Substitutions in a nanobody directed against a PRD domain-containing protein

The target is a PRD domain-containing protein from Bacillaceae.

Target sequence: MKYENLLNQYKSLWQNRQLITDENTPEQVLKMTIQRELLDENAHPRVRKSLYEKFYQAIKRINESTLVAEDKEELISIHIFLMEQLRK

Starting nanobody, numbered sequentially along the chain: QVQLQESGGGLVQAGGSLRLSCAVSGSSFFIGDMGWYRQAPGKQREFVASIDIRGITDYRDSVKGRFTISRDNAKNTVYLQMNSLKPEDTAVYYCNADILDLSRGPTRGEYWGQGTQVTVSS

Co-folded model of the target and the binder:
Amino acid sequence: MKYENLLNQYKSLWQNRQLITDENTPEQVLKMTIQRELLDENAHPRVRKSLYEKFYQAIKRINESTLVAEDKEELISIHIFLMEQLRK
Amino acid sequence: QVQLQESGGGLVQAGGSLRLSCAVSGSSFFIGDMGWYRQAPGKQREFVASIDIRGITDYRDSVKGRFTISRDNAKNTVYLQMNSLKPEDTAVYYCNADILDLSRGPTRGEYWGQGTQVTVSS
Repeated sequence: MKYENLLNQYKSLWQNRQLITDENTPEQVLKMTIQRELLDENAHPRVRKSLYEKFYQAIKRINESTLVAEDKEELISIHIFLMEQLRK
Repeated sequence: QVQLQESGGGLVQAGGSLRLSCAVSGSSFFIGDMGWYRQAPGKQREFVASIDIRGITDYRDSVKGRFTISRDNAKNTVYLQMNSLKPEDTAVYYCNADILDLSRGPTRGEYWGQGTQVTVSS
């Protein structure tokens, strides 16, 4: 499953982070988690980092990871796409 | 290959209601903005409603208060609830979505369904 592979790649960017898996499919988990991370929704609303700070951190983490170039490209493209949708 | 498929069109009397659905199918993709457009014979296609990934909506003025757009992100589906239908709402309705398709490397594009006919009789 391509979503399952993407989710595993995304998970590999983190140490000991738990993703929300409330009986959601890999597709749902991946989409919800990236959007939540970019919006900093796990933090209290008054101290949330900006979308731009979260985007920078995400791109840097992907680029500095040990993932192969093709996997980095896919994850970066997803983050750019979602960033553009959310910054409106 | 990403595809959009509308359903729910048909013939209805003025004052009636219809609910349109548009499902996105494919192997792996991310969906941004989704929307509905319509085209009557001999006229240009016109915007009806849109909804972004946060659920923020926008509507053509002539349908505000009568039509409601919604989305179910778990089902990759957008809906258009159409109430208080008028003969001037008669058109082919098209769904539209901004999509990042990952099936053969990341490719972003605008995708359209084939359309569903809505006919409102007096």

All structures and effects on binding described here are computational predictions, and none has been measured.

Variant 1. Ser28Asp and Gly32Leu, both in CDR1, are predicted to destabilize the complex severely relative to the starting design, the initial baseline. There, Ser28 rests against target Lys2 and Tyr3, while Gly32 only grazes target Phe81 and Gln85. The variant has no reliable docked structure, so its contacts are unknown. Added charge or bulk may disturb the loop, and both substitutions are discarded.

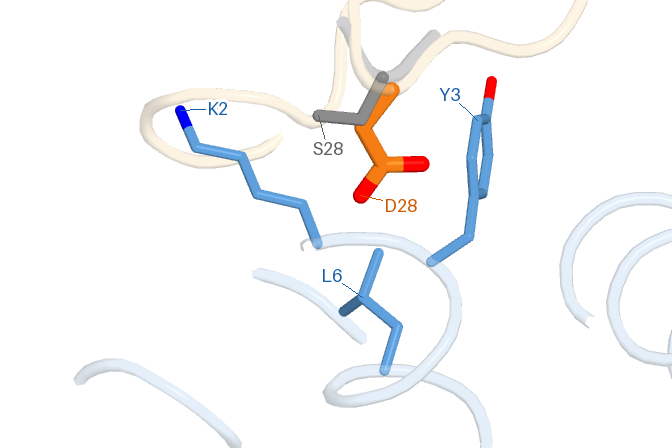
Ser28Asp overlaid on the earlier design's pose near target Lys2, Tyr3 and Leu6, with the old side chain gray, the new one orange and target residues blue. Each close-up shows one of several predicted models, with close polar atoms joined by dashes; the discussion ignores those that don't recur across predictions.

Variant 2. With Arg54Met in CDR2 and Leu100Thr in CDR3, the nanobody is expected to be a much weaker binder. Baseline Arg54 lies against target Leu39 and Leu86, and Leu100 covers target Ser77, Ile78 and Phe81. The variant cannot be placed with confidence. Threonine offers less nonpolar surface than leucine and methionine removes a charge, either of which could matter. The baseline stands.

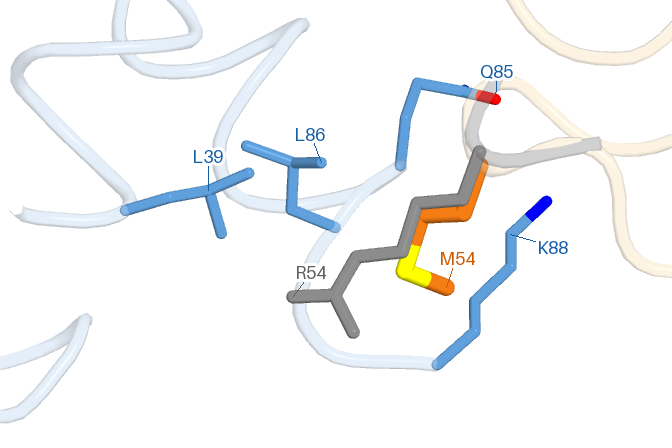
Arg54Met overlaid on the earlier design's pose, with target Leu39, Gln85, Leu86 and Lys88.

Variant 3. Ser28Asp, Ile31Val and Arg54Tyr together are predicted to destabilize the complex greatly. Asp28 keeps target Lys2 but loses Tyr3, Tyr54 keeps target Leu86 but loses Leu39, and Val31 remains at the edge of target Phe81. Binder Phe30 and Leu102 now touch target Tyr3. However, hydrogen bonds from the binder's Phe29 backbone to target Lys31 and from framework Asn76 to target Glu27 disappear, as does binder Ile53's contact with target Leu86. These scattered changes suggest a shift in seating, and the set is dropped.

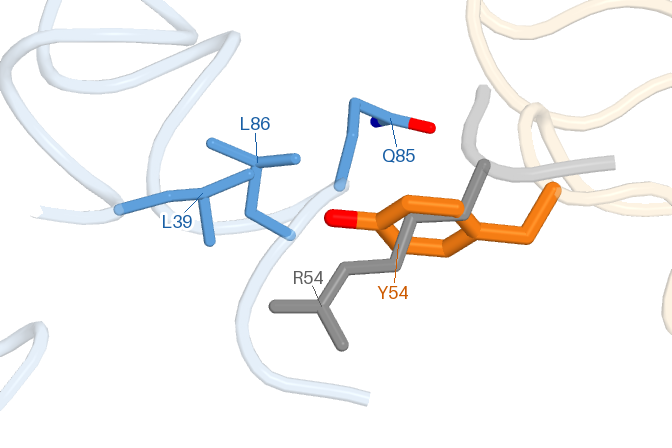
Arg54Tyr with target Leu39, Gln85 and Leu86.

Variant 4. The combination of Phe30Trp and Asp33Glu in CDR1 with Ile99Val in CDR3 is predicted to stabilize the complex. Phe30 sits among target Leu30, Lys31, Ile78, Phe81 and Leu82; Trp30 keeps these neighbors and also reaches Tyr3 and Leu6. Glu33 preserves the backbone hydrogen bond to target Gln85 and the salt bridge to Lys88, and Val99, like its predecessor, merely brushes target Phe81. The larger ring plausibly fills this mostly hydrophobic site more fully, although its contribution is not isolated. This variant becomes the baseline.

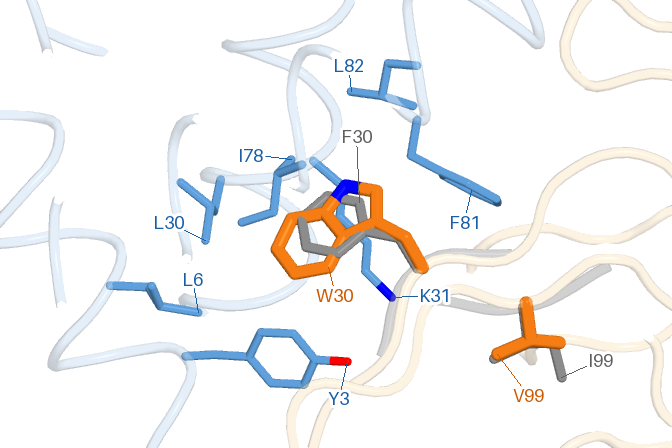
Phe30Trp and Ile99Val with target Tyr3, Leu6, Leu30, Lys31, Ile78, Phe81 and Leu82.

Variant 5. Ile31Leu, Gly32Lys and Leu100Ile give what is expected to be a far weaker binder. In the baseline, binder positions 31 and 32 make only glancing contact near target Phe81, whereas Leu100 packs against it. No dependable binding geometry emerges. Lysine may crowd the space that glycine leaves, or isoleucine's branching may fit poorly at position 100. None of the substitutions is kept.

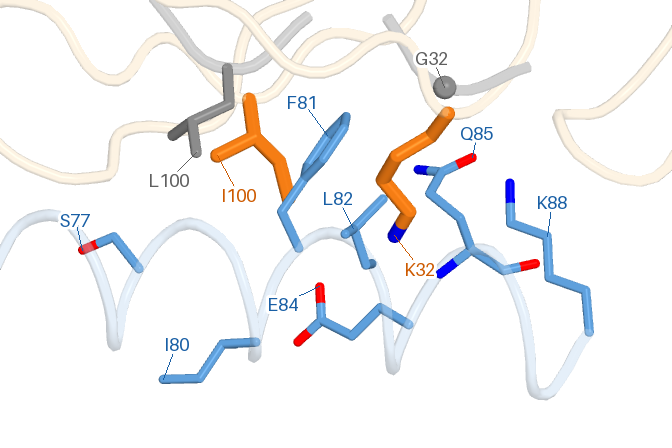
Leu100Ile and Gly32Lys overlaid on the earlier design's pose, with target residues including Ser77, Phe81, Glu84 and Gln85.

Variant 6. Ile31Val, Glu33Gly and Val99Arg are predicted to destabilize the complex markedly. Glycine removes the carboxylate that pairs with target Lys88, and arginine introduces a long, charged side chain where Val99 skims target Phe81, as Ile31 also does. With the variant's placement uncertain, these are only possible causes. The baseline is unchanged.

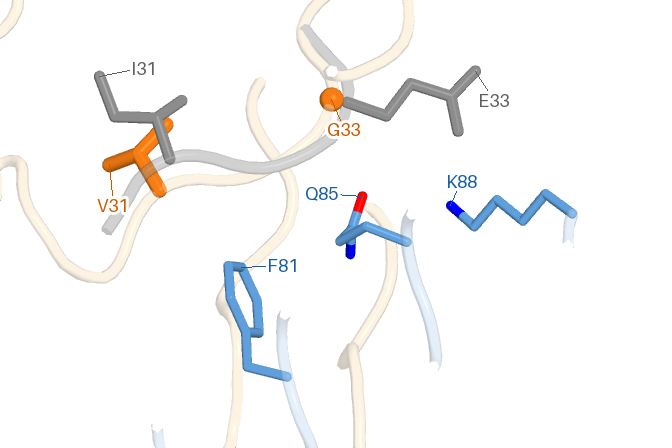
Glu33Gly and Ile31Val overlaid on the earlier design's pose, with target Phe81, Gln85 and Lys88.

Variant 7. The CDR1 pair Ser27Thr and Ser28Ala is expected to yield a stronger binder. Thr27 stays marginally in touch with target Tyr3, and Ala28 packs against target Lys2 and Tyr3 just as serine does. The unchanged contacts do not explain the gain, though a small nonpolar group may suit the neighboring aromatic ring better than a hydroxyl. Both substitutions enter the baseline.

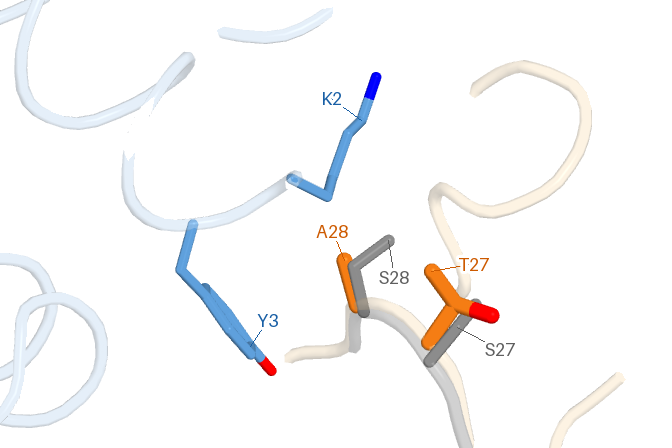
Ser28Ala and Ser27Thr with target Lys2 and Tyr3.

Variant 8. Introducing Ala28Asp and the CDR3 substitution Arg108Pro is predicted to destabilize the complex substantially. Asp28 loses target Tyr3 and brings its negative charge near target Glu74. Pro108 still touches target Phe81 but cannot replace arginine's salt bridge to Glu84. Binder Trp30, Asn76 and Pro106 also lose target Leu6, Glu27 and Ser77, respectively. Both substitutions appear electrostatically unfavorable, and neither is adopted.

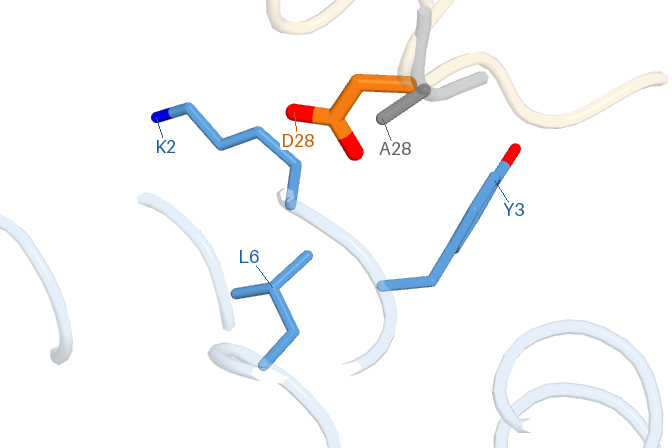
Ala28Asp with target Lys2, Tyr3 and Leu6.

Variant 9. Phe29Lys in CDR1 and Ile53Arg in CDR2 are expected to make the nanobody a much weaker binder. The baseline's Phe29 backbone hydrogen-bonds to target Tyr3 and Lys31, and Ile53 packs against target Gln85 and Leu86. The variant finds no well-defined position on the target. Exchanging hydrophobic side chains for cations may be costly near target Lys31 and Leu86. The baseline is retained.

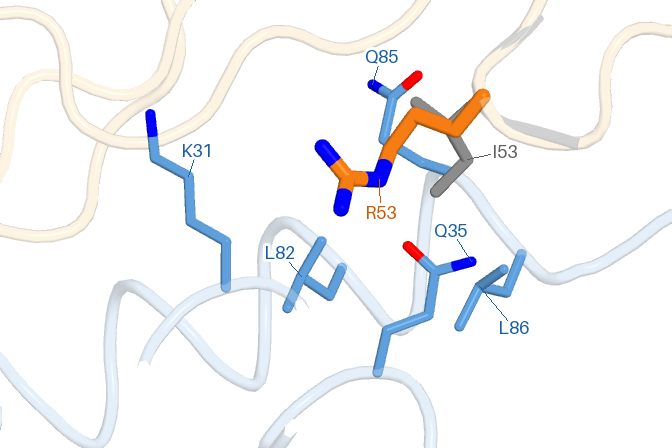
Ile53Arg overlaid on the earlier design's pose, with target Lys31, Gln35, Leu82, Gln85 and Leu86.

Variant 10. Ile53Val with Arg54Lys is predicted to leave the stability of the complex essentially unchanged. Val53 maintains the packing against target Gln85 and Leu86. Lys54 touches target Leu86, as baseline Arg54 does, and adds a hydrogen bond to its backbone. CDR2 thus seems to tolerate a pair that preserves hydrophobicity and charge, but without a clear gain the baseline stays.

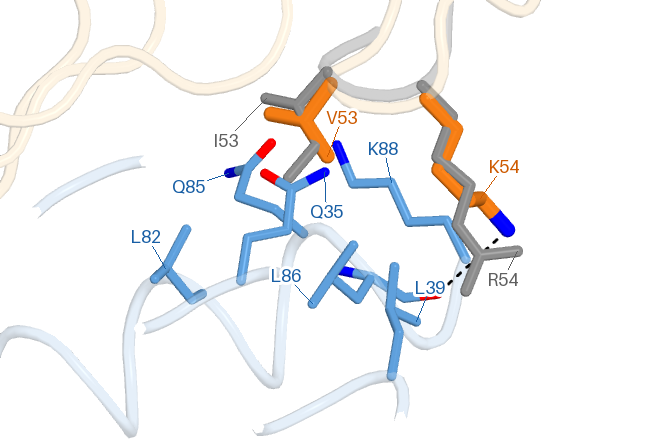
Ile53Val and Arg54Lys with target residues including Leu39, Gln85 and Leu86.

Variant 11. Arg54Val, Asp98Gln and Leu100Glu are predicted to destabilize the complex severely. Baseline Arg54 contacts target Leu86, Asp98 touches target Phe81 and hydrogen-bonds to Gln85, and Leu100 lies over target Ser77, Ile78 and Phe81. No trustworthy structure shows the new contacts. A carboxylate at position 100 would probably suit that largely nonpolar surface poorly, but the other changes may also contribute. All are set aside.

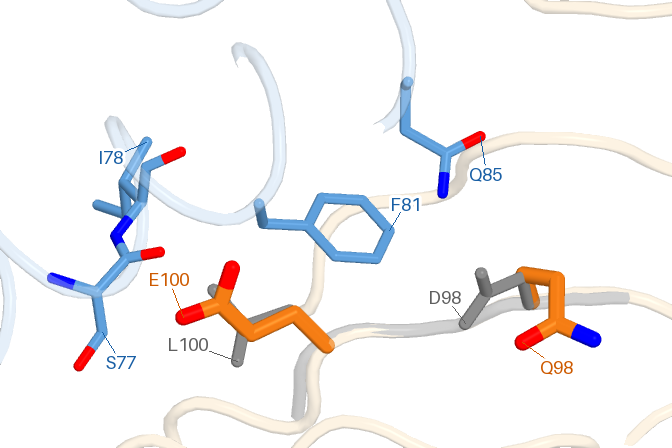
Leu100Glu and Asp98Gln overlaid on the earlier design's pose, with target Ser77, Ile78, Phe81 and Gln85.

Variant 12. A nanobody carrying Asp98Val and Leu102Met in CDR3 is expected to be a weaker binder. Val98 loses the hydrogen bond to target Gln85 and only skirts Phe81. Met102 keeps leucine's contact with target Ile78, adds Tyr3 and Glu74, and forms a backbone hydrogen bond to Lys2. Meanwhile, binder Ala28 and Trp30 lose target Tyr3, and binder Phe29 trades its hydrogen bond to that residue for packing against target Tyr3, Glu27 and Lys31. The new contacts may come at the expense of CDR1's original fit. The baseline is kept.

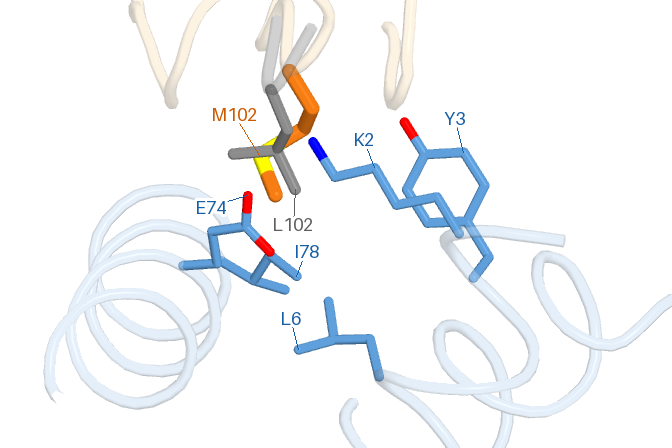
Leu102Met with target Lys2, Tyr3, Leu6, Glu74 and Ile78.

Variant 13. Phe29Leu, Ile31Tyr and Leu100Pro are predicted to destabilize the complex greatly. They alter the residue whose backbone bonds to target Tyr3 and Lys31, enlarge a side chain bordering target Phe81, and replace the leucine covering target Ile78 and Phe81. The resulting pose is too uncertain to interpret. Proline could both reduce packing and distort CDR3, but its effect cannot be separated from the others. The variant is not carried forward.

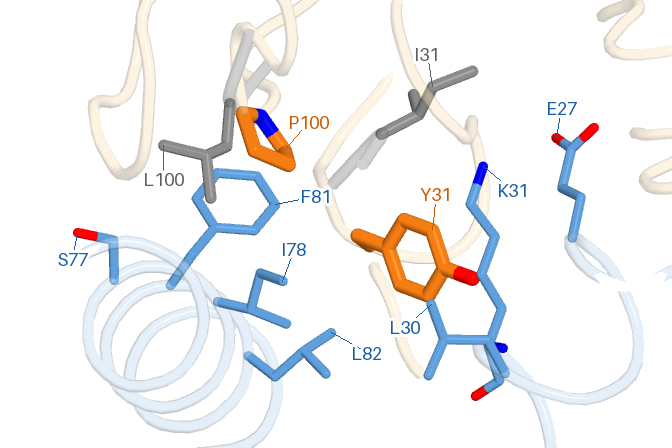
Leu100Pro and Ile31Tyr overlaid on the earlier design's pose, with target residues including Leu30, Lys31, Ile78 and Phe81.

Variant 14. Trp30Phe, Glu33Asp and Thr107Arg produce what is expected to be an about equally strong binder. Phe30 gives up target Tyr3 and Leu6 but retains the rest of the hydrophobic site. Asp33 keeps the backbone hydrogen bond to target Gln85 and makes a salt bridge to Lys88, which Glu33 lacks in the current baseline. CDR3 position 107 has no persistent target contact with either residue. The changes may offset each other, and the result cautions against crediting tryptophan alone for variant 4. The baseline remains.

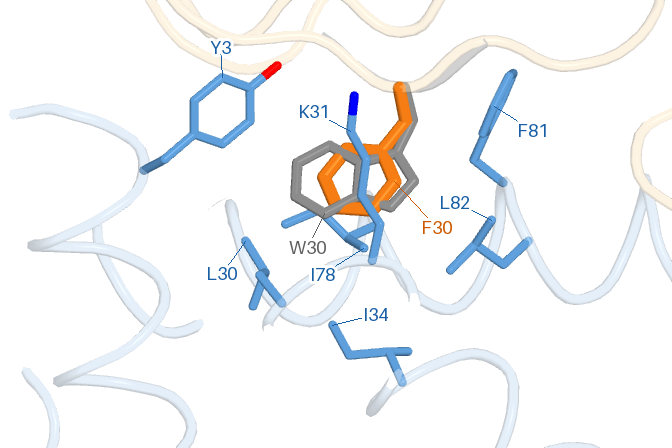
Trp30Phe with target Tyr3, Leu30, Lys31, Ile34, Ile78, Phe81 and Leu82.

Variant 15. Together, Ala28Lys, Val99Ile and Pro106Leu are predicted to destabilize the complex sharply. Lys28 keeps target Lys2 and Tyr3 and gains a salt bridge to Glu74. Leu106 adds target Glu74 to proline's contacts with Glu73 and Ser77, while Ile99 stays peripheral to target Phe81. These contacts do not account for the loss; proline's restraint on the CDR3 backbone is one possible missing factor. The substitutions are discarded.

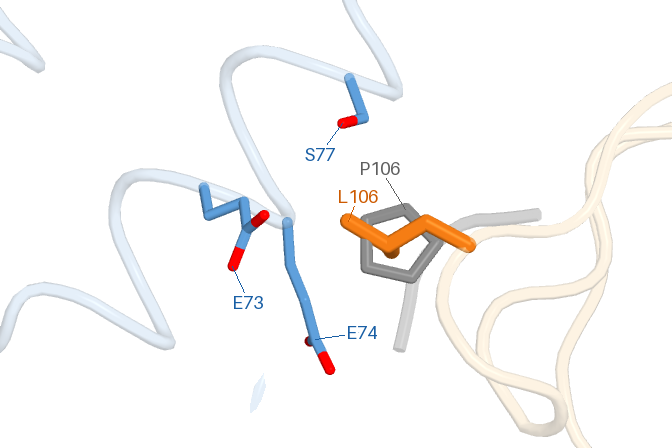
Pro106Leu with target Glu73, Glu74 and Ser77.

Variant 16. Phe29Ile, Trp30Val and Glu33Tyr, all in CDR1, are expected to give a far weaker binder. Val30 retains only target Phe81 from tryptophan's broad site. Ile29 loses the backbone hydrogen bond to target Lys31, although Tyr33 keeps that to target Gln85. Binder Ile53 gains target Gln35, but binder Ala28 loses target Tyr3 and framework Asn76 loses target Glu27. An underfilled hydrophobic site is a likely contributor, and the baseline stands.

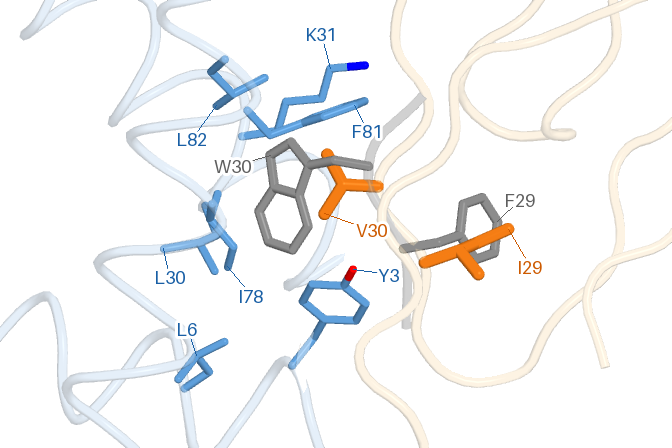
Trp30Val and Phe29Ile with target residues including Tyr3, Leu30, Lys31, Ile78 and Phe81.

Variant 17. Ile53Leu, Asp98Tyr and Pro106Arg are predicted to destabilize the complex substantially. Leu53 exchanges target Gln85 for Gln35 while keeping Leu86, and Tyr98 touches target Phe81 without bonding to Gln85. Arg106 gains a salt bridge to target Glu73, contact with Glu74 and a hydrogen bond to the Glu70 backbone. Binder Trp30 swaps target Leu6 for Ile34. The added polar contacts apparently cannot offset the losses around target Gln85 or a change in loop shape. The baseline is unchanged.

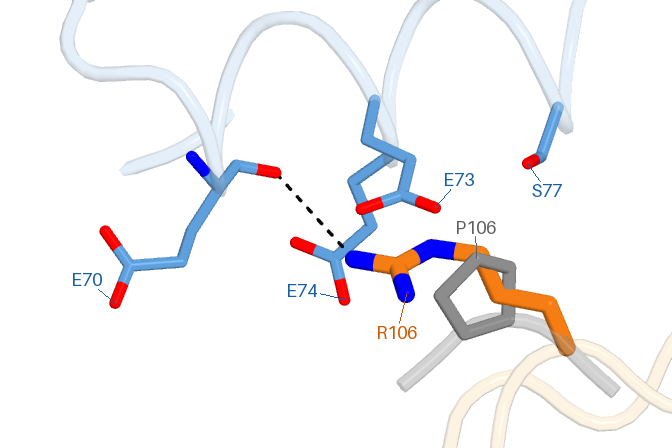
Pro106Arg with target Glu70, Glu73, Glu74 and Ser77.

Variant 18. With Ala28Val, Trp30Leu and Asp98Met, the nanobody is expected to be a much weaker binder. Val28 no longer holds target Lys2 or Tyr3, Leu30 of the binder reaches only target Lys31 and Phe81, and Met98 keeps target Phe81 but loses the Gln85 hydrogen bond. Binder Arg54 regains target Leu39, while framework Asn76 loses its bond to target Glu27. Nonpolar character alone seems insufficient without the appropriate size and hydrogen bonding. These substitutions are not kept.

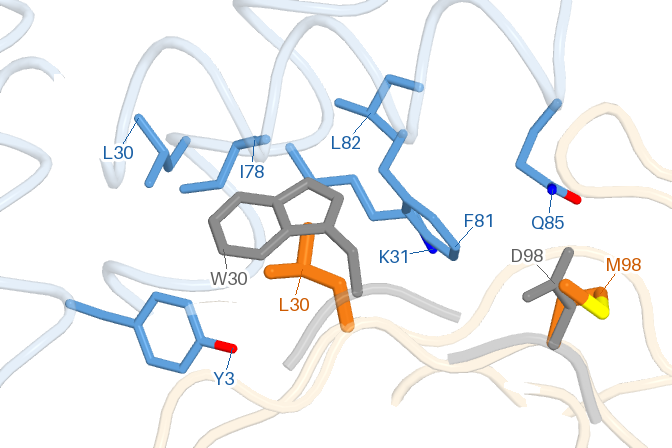
Trp30Leu and Asp98Met with target residues including Tyr3, Lys31, Phe81 and Gln85.

The best design overall is variant 7, which carries Ser27Thr, Ser28Ala, Phe30Trp, Asp33Glu and Ile99Val. It has a confidently modelled interface and is expected to be a stronger binder than the starting nanobody.

Final sequence: QVQLQESGGGLVQAGGSLRLSCAVSGTAFWIGEMGWYRQAPGKQREFVASIDIRGITDYRDSVKGRFTISRDNAKNTVYLQMNSLKPEDTAVYYCNADVLDLSRGPTRGEYWGQGTQVTVSS

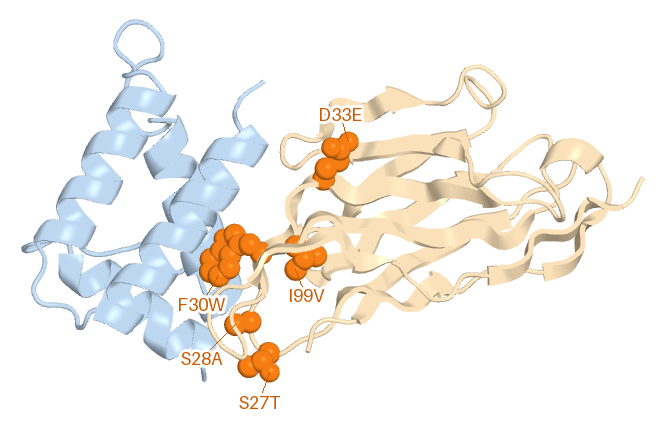
The whole final complex, with the target pale blue, the binder pale orange and side chains that differ from the start as orange spheres.

For this helical target surface, the predictions favor a large aromatic residue, tryptophan or phenylalanine, at binder position 30, set among target Leu30, Lys31, Ile78, Phe81 and Leu82. They also favor Leu100 over target Ile78 and Phe81, with Leu102 and Pro106 alongside. Around this core, the preferred designs have a small residue at binder position 28 against target Lys2 and Tyr3, Phe29 with its backbone hydrogen bonds intact, and isoleucine or valine at 53 followed by arginine or lysine at 54 near target Leu86. The favored polar partners are binder Asp98 and an acidic residue 33 for target Gln85, binder Arg108 for target Glu84, and framework Asn76 for target Glu27.

The predictions disfavor variants with charge or extra bulk at binder positions 28 and 32, an aliphatic residue at 30, or any tested replacement of Ile31, Asp98, Leu100 or Pro106. Because substitutions always come in combination, these preferences are inferences. Across the variants, preserving the aromatic core and its surrounding hydrogen bonds is predicted to matter more than adding contacts at the rim.